# Mutating a nanobody against an NTF2 fold immunity protein

The target is an NTF2 fold immunity protein from Bacteroidota, possibly a single domain of it.

Target sequence: MSKKETLVNPNPEIDGYISNAETAIKIAEAVWLPIYGEGIYNKKPFKAELKDSIWVVEGTVSPDKLGGAPYLRIQKKDGKILEVTHFQ

Starting nanobody (both chains are numbered sequentially): QVQLQESGGGLVQPGGSLRLSCIASGRIDDNWVLGWFRQVPGKERTFVSGIYWRNGRAYYVNSVKGRFTISRDRAKNTVYLQMNSLKPEDTAVYYCAANDLDTDEQYWGQGTQVTVSS

The two are predicted to dock like this:
Amino acid sequence: MSKKETLVNPNPEIDGYISNAETAIKIAEAVWLPIYGEGIYNKKPFKAELKDSIWVVEGTVSPDKLGGAPYLRIQKKDGKILEVTHFQ
Amino acid sequence: QVQLQESGGGLVQPGGSLRLSCIASGRIDDNWVLGWFRQVPGKERTFVSGIYWRNGRAYYVNSVKGRFTISRDRAKNTVYLQMNSLKPEDTAVYYCAANDLDTDEQYWGQGTQVTVSS
């Protein structure tokens, strides 16, 4: 089995560097953690949706907690961070 | 650890106004959210309003938008809820709450009664 056949993102020039939801979520966690702290992990599940080549990544709002959930928008192609916030 | 003390509850006629205050003892820093919940006997405590300590961004449950205003005074470690155009449906015990976003630990006050009746 060649190394290229097992890669998740073998053609980043075509598919963009952030090629799937799992990658977008991992980047979001890395961005959120130093800003909001480990409390973000009480806001799972995290989900990512792709719209117009922009990943929208957000956590889950708990109705009995203040603060809502973390949120991030990031470009699929090159990873440019468009928005980082915490809201409900 | 944070302790919260509410004040400003009372009895008011429909259409009236009240201002609730909540003083926090202990450290509140930029990664916190303070706010208000309310509880009617026999029902779950429900969200009313919150304010981010960092930038003062406020948010509300739909039923109070345009009538209630939350604000904060960072120097006094105090959050306020200005309640205008009060309705009988607003009758509840109002609880101050504080959430440390870093740990997601939430602290509660003892509650203050608000009664709206003719």

All structures and binding effects described here were computed, and none was measured.

## Trial 1: Leu101 to Gly

Leu101, in the nanobody's CDR3, packed against the target's His86. Changing it to Gly increased predicted affinity, and the variant became the baseline.

The backbone of Gly101 hydrogen-bonded to the target's Asn42. Binder residues Tyr52 and Arg57 lost hydrogen bonds to the target's His86 backbone, while Phe47, Tyr52 and Asn55 gained contacts with the target's Gln88, Tyr36 and Ile35, respectively. Removing the side chain may have let the nanobody settle into a closer fit.

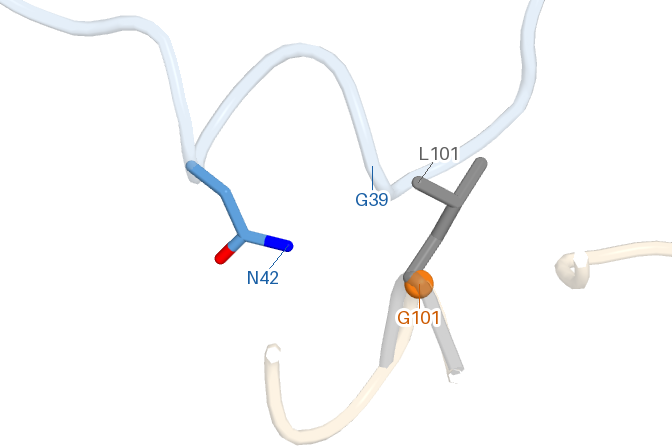
Leu101 to Gly near the target's Gly39 and Asn42, with the old binder laid onto the new pose, the old side chain gray, the new residue orange and target residues blue. In every panel, a dashed line is a polar contact in that particular model; the text goes by what most predictions agree on, which may be fewer bonds.

## Trial 2: Gly35 to Glu and Arg54 to Tyr

The binder's Gly35, in CDR1, grazed the target's Leu66, and Arg54, in CDR2, lay at the edge of the target's Pro34, Ile35 and Gly37. The double mutant was a far poorer predicted binder and was dropped.

It could not be placed reliably on the target, so no contacts explain the result. A charged side chain might crowd Leu66, but either mutation could have been responsible.

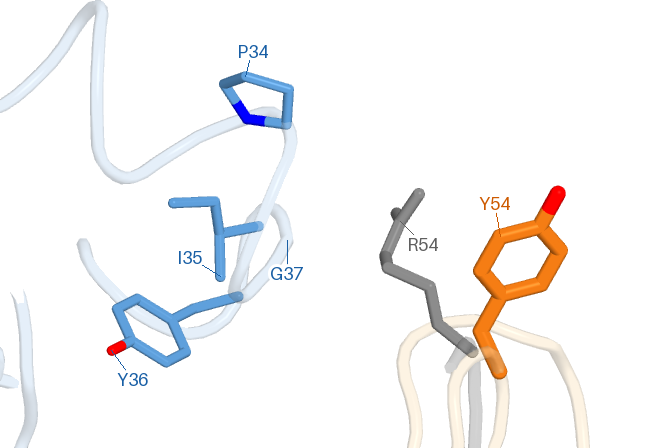
Arg54 to Tyr near the target's Pro34, Ile35, Tyr36 and Gly37, with the variant laid onto the earlier pose.

## Trial 3: Trp32 to Tyr and Gly50 to Glu

Trp32, in CDR1, had no consistent contact with the target, and Gly50, in CDR2, only brushed the target's Leu66. With both mutations the modelled interaction got stronger, and both were carried forward.

Tyr32 stayed out of contact. Glu50 hydrogen-bonded to the target's His86, Gln88 and Gly67 backbone, while the binder's Tyr59 gave up its contacts with Gly67 and Gln88. A carboxylate suits this cluster of hydrogen-bond donors and plausibly helped, although neither mutation was tested alone.

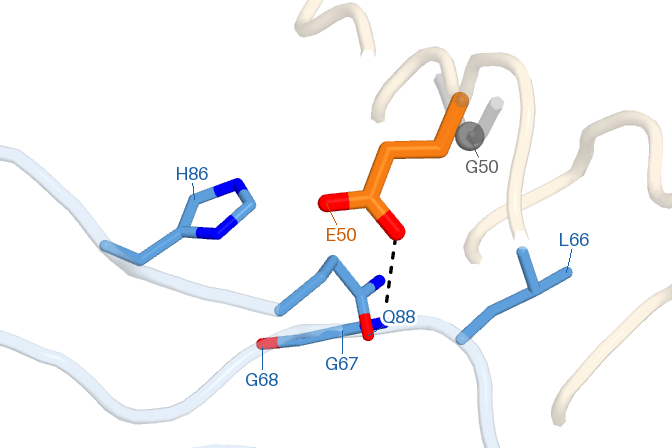
Gly50 to Glu among the target's Leu66, Gly67, Gly68, His86 and Gln88.

## Trial 4: Asn31 to Tyr and Asp104 to Ile

Asn31, in CDR1, lightly touched the target's Glu38. Asp104, in CDR3, packed against the target's Asn42 and formed both a salt bridge and a backbone hydrogen bond with its Lys65. Predicted affinity decreased sharply, so the baseline stayed.

Tyr31 merely skimmed the target's Gly37. Ile104 still lay against Asn42 but lost both bonds to Lys65, and the binder's Glu50 lost its hydrogen bonds to the target's His86 and Gln88. Leaving the lysine without its acidic partner was a likely cost, though Tyr31 may have contributed.

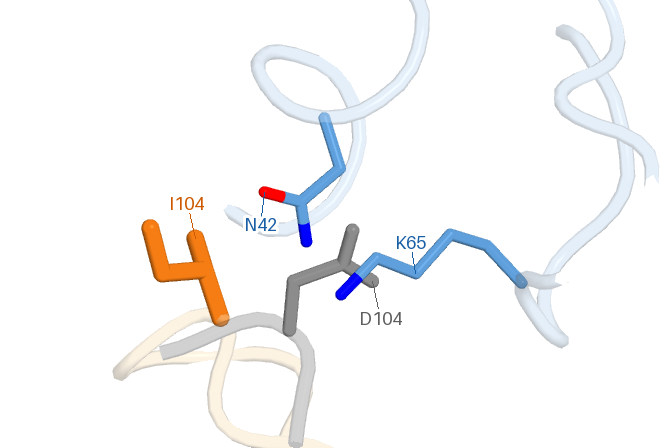
Asp104 to Ile beside the target's Asn42 and Lys65.

## Trial 5: Arg57 to Ile and Tyr59 to Leu

In CDR2, Arg57 rested on the target's Ile35, while Tyr59 hydrogen-bonded to the target's Tyr36 and packed against it and His86. The pair of mutations was expected to enhance affinity and entered the baseline.

Ile57 made only slight contact with Ile35 and His86. Leu59 lay along the target's His86, Phe87 and Gln88, and the binder's Glu50 gained a hydrogen bond to the target's Gly68 backbone. Smaller aliphatic side chains may fit better against the end of this strand, but their separate contributions were unknown.

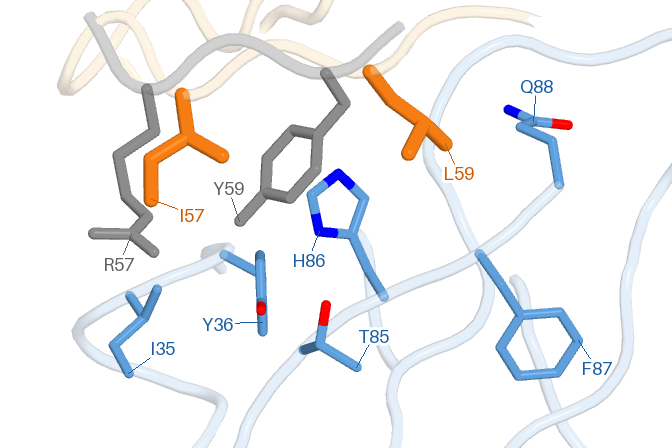
Tyr59 to Leu and Arg57 to Ile near the target's Ile35, Tyr36, His86, Phe87 and Gln88.

## Trial 6: Ile57 to Tyr

The binder's Ile57 sat just within reach of the target's Ile35 and His86. The Tyr variant was inferior by the score and was set aside.

Tyr57 packed against the target's Tyr36 and His86, but the binder's Asn99 lost contact with the target's Leu66. The ring may have nudged the nanobody out of position, so that extra local contact brought no net gain.

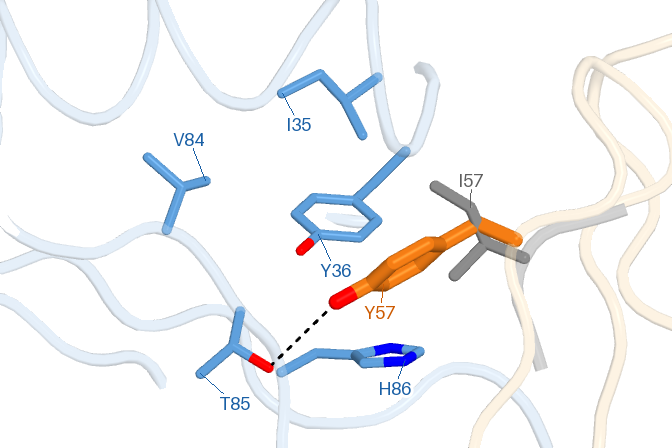
Ile57 to Tyr near the target's Ile35, Tyr36 and His86.

## Trial 7: Arg54 to Val and Gly101 to Asn

The binder's Arg54 skirted the target from Pro34 to Gly37, and Gly101 bonded through its backbone to the target's Asn42. The modelled interaction became much weaker, and neither mutation was kept.

Val54 had no lasting contact. Asn101 retained the backbone bond and pressed against the target's Gly39, while the binder's Tyr52 switched its hydrogen bond from the target's Gly68 to Gly67. Since Gly had also outperformed Leu at 101, space beside this helix may be tight. However, both variants lacking Arg54 had fared badly, so its loss could matter too.

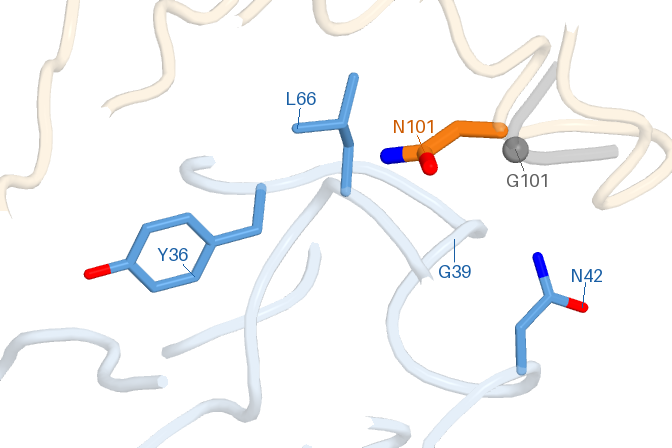
Gly101 to Asn near the target's Tyr36, Gly39, Asn42 and Leu66.

## Trial 8: Tyr52 to Phe and Leu59 to Tyr

Tyr52, in CDR2, packed against the target's Tyr36 and His86 and hydrogen-bonded to its Gly68 backbone. The binder's Leu59 covered the target's His86 to Gln88. Together the mutations were expected to reduce affinity and were discarded.

Phe52 kept the packing without the hydrogen bond, and the binder's Glu50 also lost its bond to Gly68. Tyr59 bonded to the target's Tyr36 but left Phe87 and Gln88, possibly a poor exchange. This trial alone could not separate the two effects.

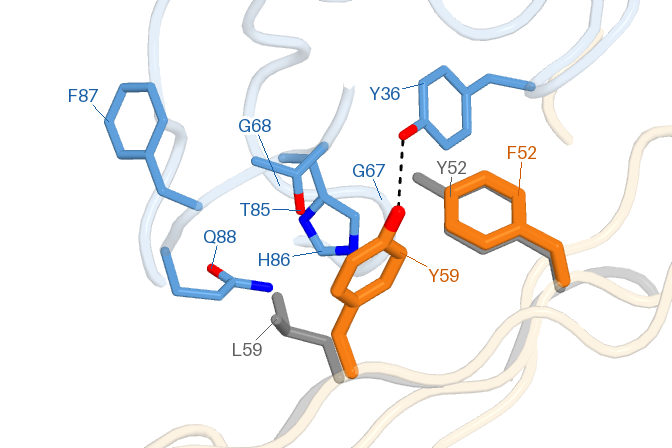
Leu59 to Tyr and Tyr52 to Phe near the target's Tyr36, Gly68, His86, Phe87 and Gln88.

## Trial 9: Asn31 to Gln and Tyr52 to Trp

The binder's Asn31 grazed the target's Gly37 and Glu38, and Tyr52 lay against its Tyr36 and His86 while bonding to Gly68. This variant was a poorer predicted binder, leaving the baseline in place.

Gln31 fell out of regular contact. Trp52 kept the packing and bonded to the Tyr36 backbone instead. The binder's Glu50 lost the target's Gly68, and Leu59 lost Gln88. The larger ring may have displaced these neighbours, although a role for Gln31 was not excluded.

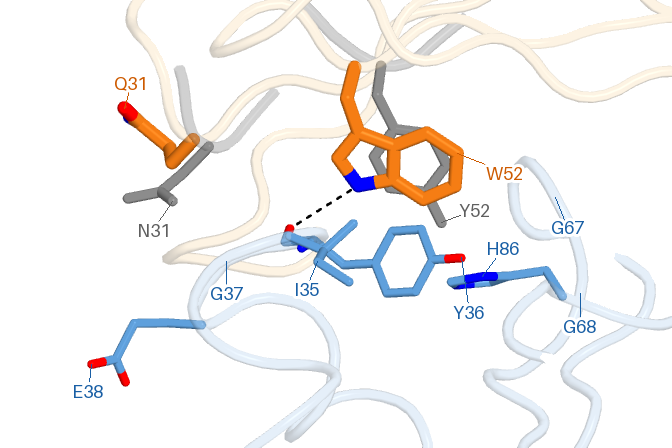
Tyr52 to Trp and Asn31 to Gln near the target's Tyr36, Gly37, Glu38, Gly68 and His86.

## Trial 10: Asn31 to Ser

The binder's Asn31, in marginal contact with the target's Gly37 and Glu38, was shortened to Ser. Predicted affinity hardly moved, and the baseline kept Asn.

Ser31 made no persistent contact, suggesting that the original touch contributed little.

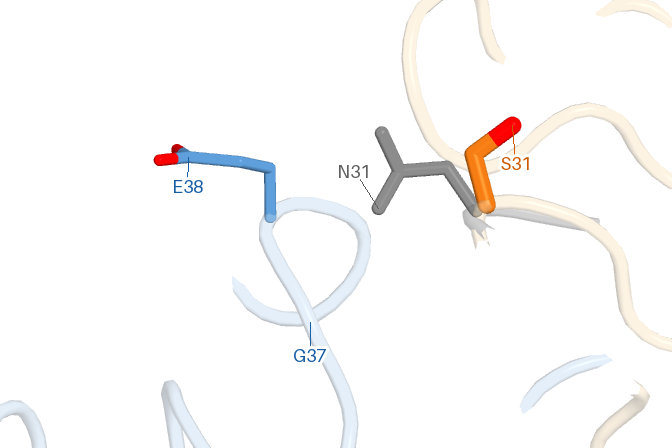
Asn31 to Ser near the target's Gly37 and Glu38.

## Trial 11: Val33 to Ser

Val33, in CDR1, packed against the target's loop residues Leu66 and Gly67. With Ser there, the modelled interaction weakened, so Val stayed.

Ser33 hydrogen-bonded to the Gly67 backbone but no longer covered Leu66, and the binder's Glu50 lost its bond to the target's Gln88. A polar bond probably could not repay the loss of nonpolar packing around the leucine.

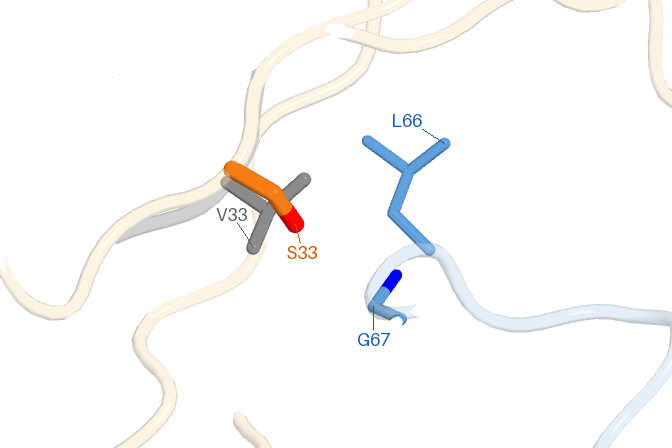
Val33 to Ser beside the target's Leu66 and Gly67.

## Trial 12: Tyr52 to Phe

This mutation removed only the hydroxyl of the binder's Tyr52, which bonded to the target's Gly68 while the ring met Tyr36 and His86. The variant was about level by the score and was not adopted.

Phe52 kept both ring contacts and added the target's Gly67, although neither it nor the binder's Glu50 bonded to Gly68. The ring therefore seemed more important than the hydroxyl, which pointed to Leu59 to Tyr as the likelier liability in trial 8.

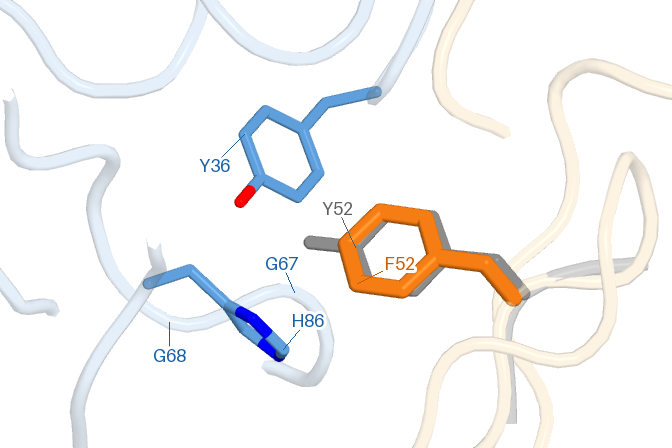
Tyr52 to Phe among the target's Tyr36, Gly67, Gly68 and His86.

## Trial 13: Asn31 to Ser and Tyr52 to Phe

Two mutations were combined, at the binder's Asn31, bordering the target's Gly37 and Glu38, and at Tyr52, contacting its Tyr36, His86 and Gly68. Predicted affinity stayed about the same, as did the baseline.

Ser31 drifted from contact and Phe52 packed as in trial 12, with no sign that the two reinforced each other.

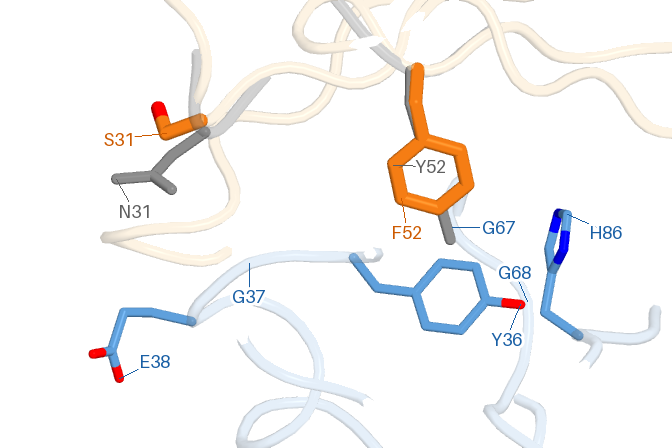
Tyr52 to Phe and Asn31 to Ser near the target's Tyr36, Gly37, Glu38, Gly68 and His86.

## Trial 14: Glu105 to Thr

Glu105, in CDR3, had no stable contact with the target. Thr left the modelled interaction essentially unchanged and was not retained.

It too stayed clear of the target, so the charge here appeared dispensable.

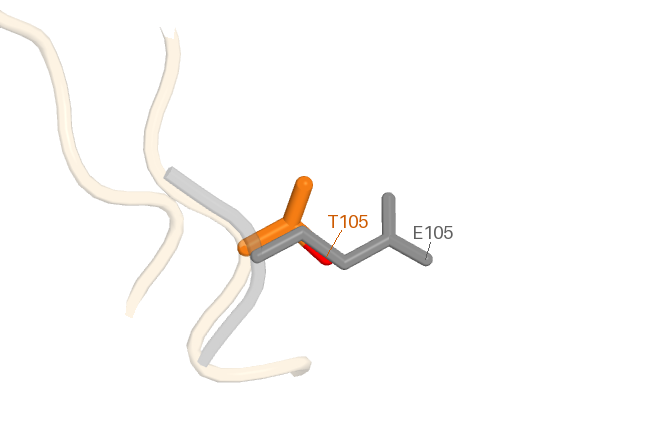
Glu105 to Thr, with no target residue close enough to draw.

## Trial 15: Ala58 to Thr and Glu105 to Thr

Ala58, in CDR2, just reached the target's His86, while the binder's Glu105 lay off the interface. The double mutant was a comparable predicted binder and did not replace the baseline.

Both threonines remained peripheral. The binder's Asn99 lost contact with the target's Leu66 without evident cost, so that loss alone probably did not explain trial 6.

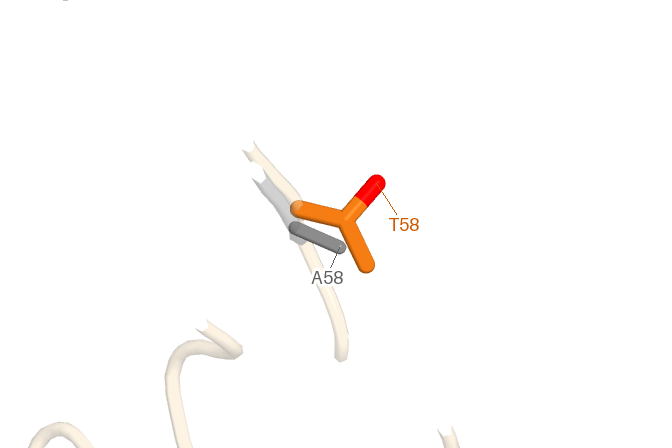
Ala58 to Thr, with no target residue near enough to show.

## Trial 16: Asn31 to His and Ala58 to Asn

The binder's Asn31 brushed the target's Gly37 and Glu38, and Ala58 brushed its His86. The mutations were expected to have little effect on affinity, and the baseline stood.

His31 made no regular contact, and Asn58 stayed marginal. The binder's Tyr52 lost its bond to the target's Gly68, again suggesting that this bond was optional.

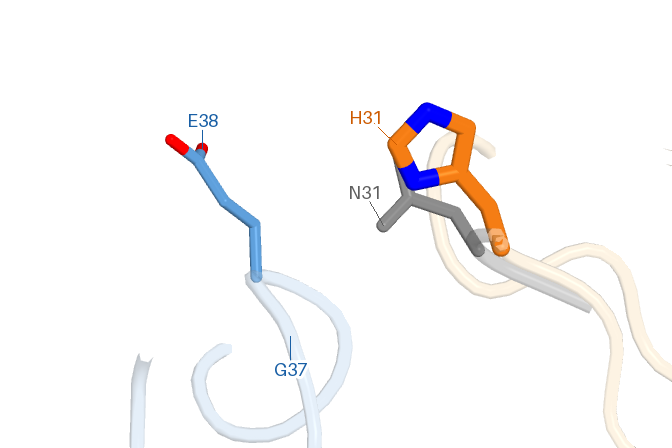
Asn31 to His near the target's Gly37 and Glu38.

## Trial 17: Ala58 to Thr

The binder's Ala58, on the fringe of the target's His86, was mutated alone. The score was practically unchanged, so Ala remained.

Thr58 was no more engaged, and new packing between the binder's Ile57 and the target's Tyr36 brought no clear benefit.

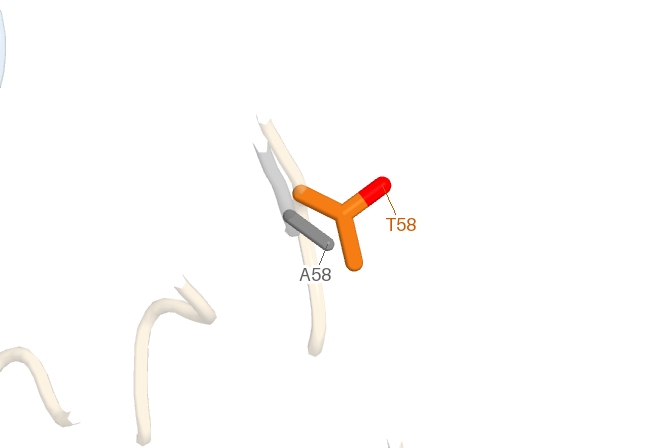
Ala58 to Thr, shown without target residues because none lay close enough.

## Trial 18: Asp100 to Thr and Asp104 to Leu

In CDR3, Asp100 lightly touched the target's Asn42, while Asp104 packed against it and paired with the target's Lys65. Predicted affinity decreased steeply, and the variant was rejected.

Thr100 lost contact. Leu104 preserved the packing and the backbone bond to Lys65 but could not form the salt bridge, and the binder's Asp102 came close to the like-charged Glu38 of the target. The missing salt bridge, shared with trial 4, was the leading suspect.

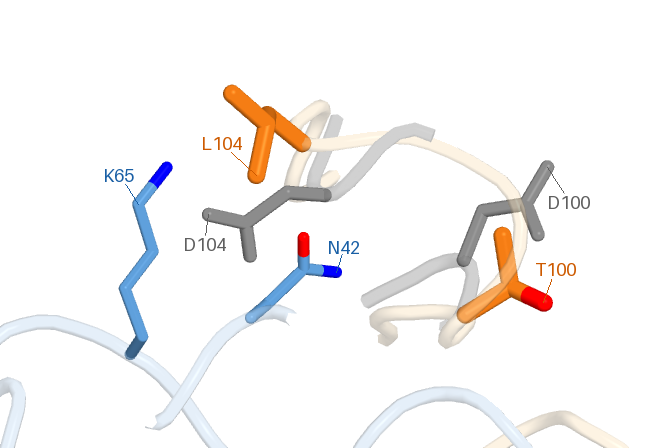
Asp104 to Leu and Asp100 to Thr near the target's Asn42 and Lys65.

## Trial 19: Asp100 to Asn

The binder's Asp100, in faint contact with the target's Asn42, became its neutral amide. The modelled interaction was about as strong as before, and the baseline was kept.

Asn100 had no sustained contact. Losing both the charge and the contact here cost little, which further implicated position 104 in trial 18.

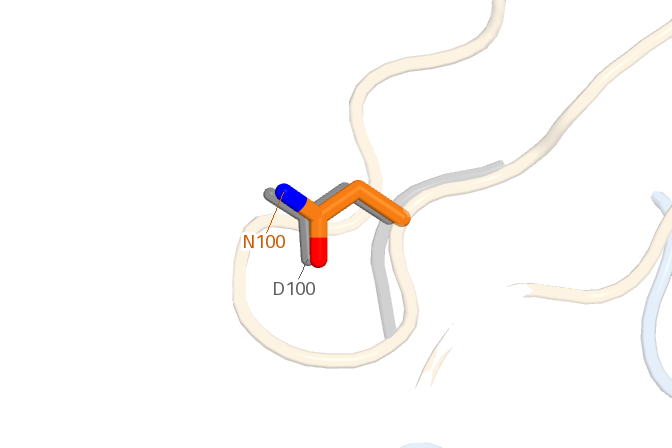
Asp100 to Asn, with no target residue within drawing range.

## The best design and what the target wants

The best design was the baseline from trial 5, carrying Trp32 to Tyr, Gly50 to Glu, Arg57 to Ile, Tyr59 to Leu and Leu101 to Gly. It was a far better predicted binder than the start, with a confidently modelled interface.

Final sequence: QVQLQESGGGLVQPGGSLRLSCIASGRIDDNYVLGWFRQVPGKERTFVSEIYWRNGIALYVNSVKGRFTISRDRAKNTVYLQMNSLKPEDTAVYYCAANDGDTDEQYWGQGTQVTVSS

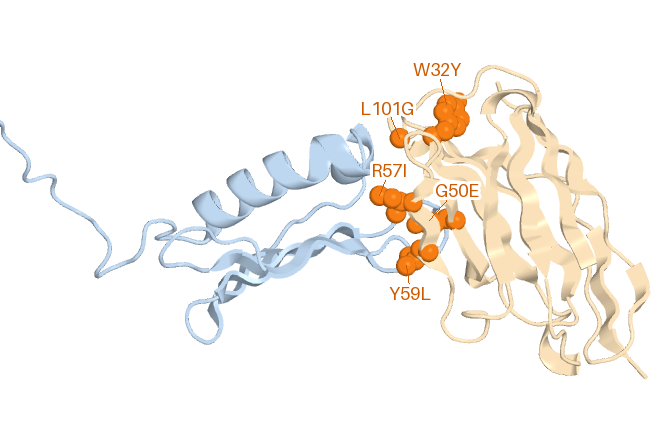
The final complex, with the target pale blue, the binder pale orange and side chains that differ from the start as orange spheres.

The predictions favored enclosing the target's Leu66, which was surrounded by the binder's Val33, Phe37, Phe47, Ala97 and Asn99, with a nonpolar side chain preferred at 33. They favored polar partners for the rest of that target loop: the binder's Glu50 for the Gly67 and Gly68 backbone and nearby Gln88, Gln106 for the Asp64 and Leu66 backbone, and an acid at 104 for Lys65, although Asp104 was never mutated alone.

Against the target's Tyr36 and His86, they favored Tyr or Phe at binder position 52, with compact aliphatic residues at 57 and 59. Beside the target's Asn42, they favored Gly at 101, bonding through its backbone. Binder positions 31, 58, 100 and 105 tolerated several substitutions but offered no gain.

The predictions argued against Ser at 33, Tyr at 57 and probably 59, and hydrophobic replacements for Asp104. Trp at 52 and changes to Gly35 or Arg54 also looked risky, though each was seen only alongside another mutation.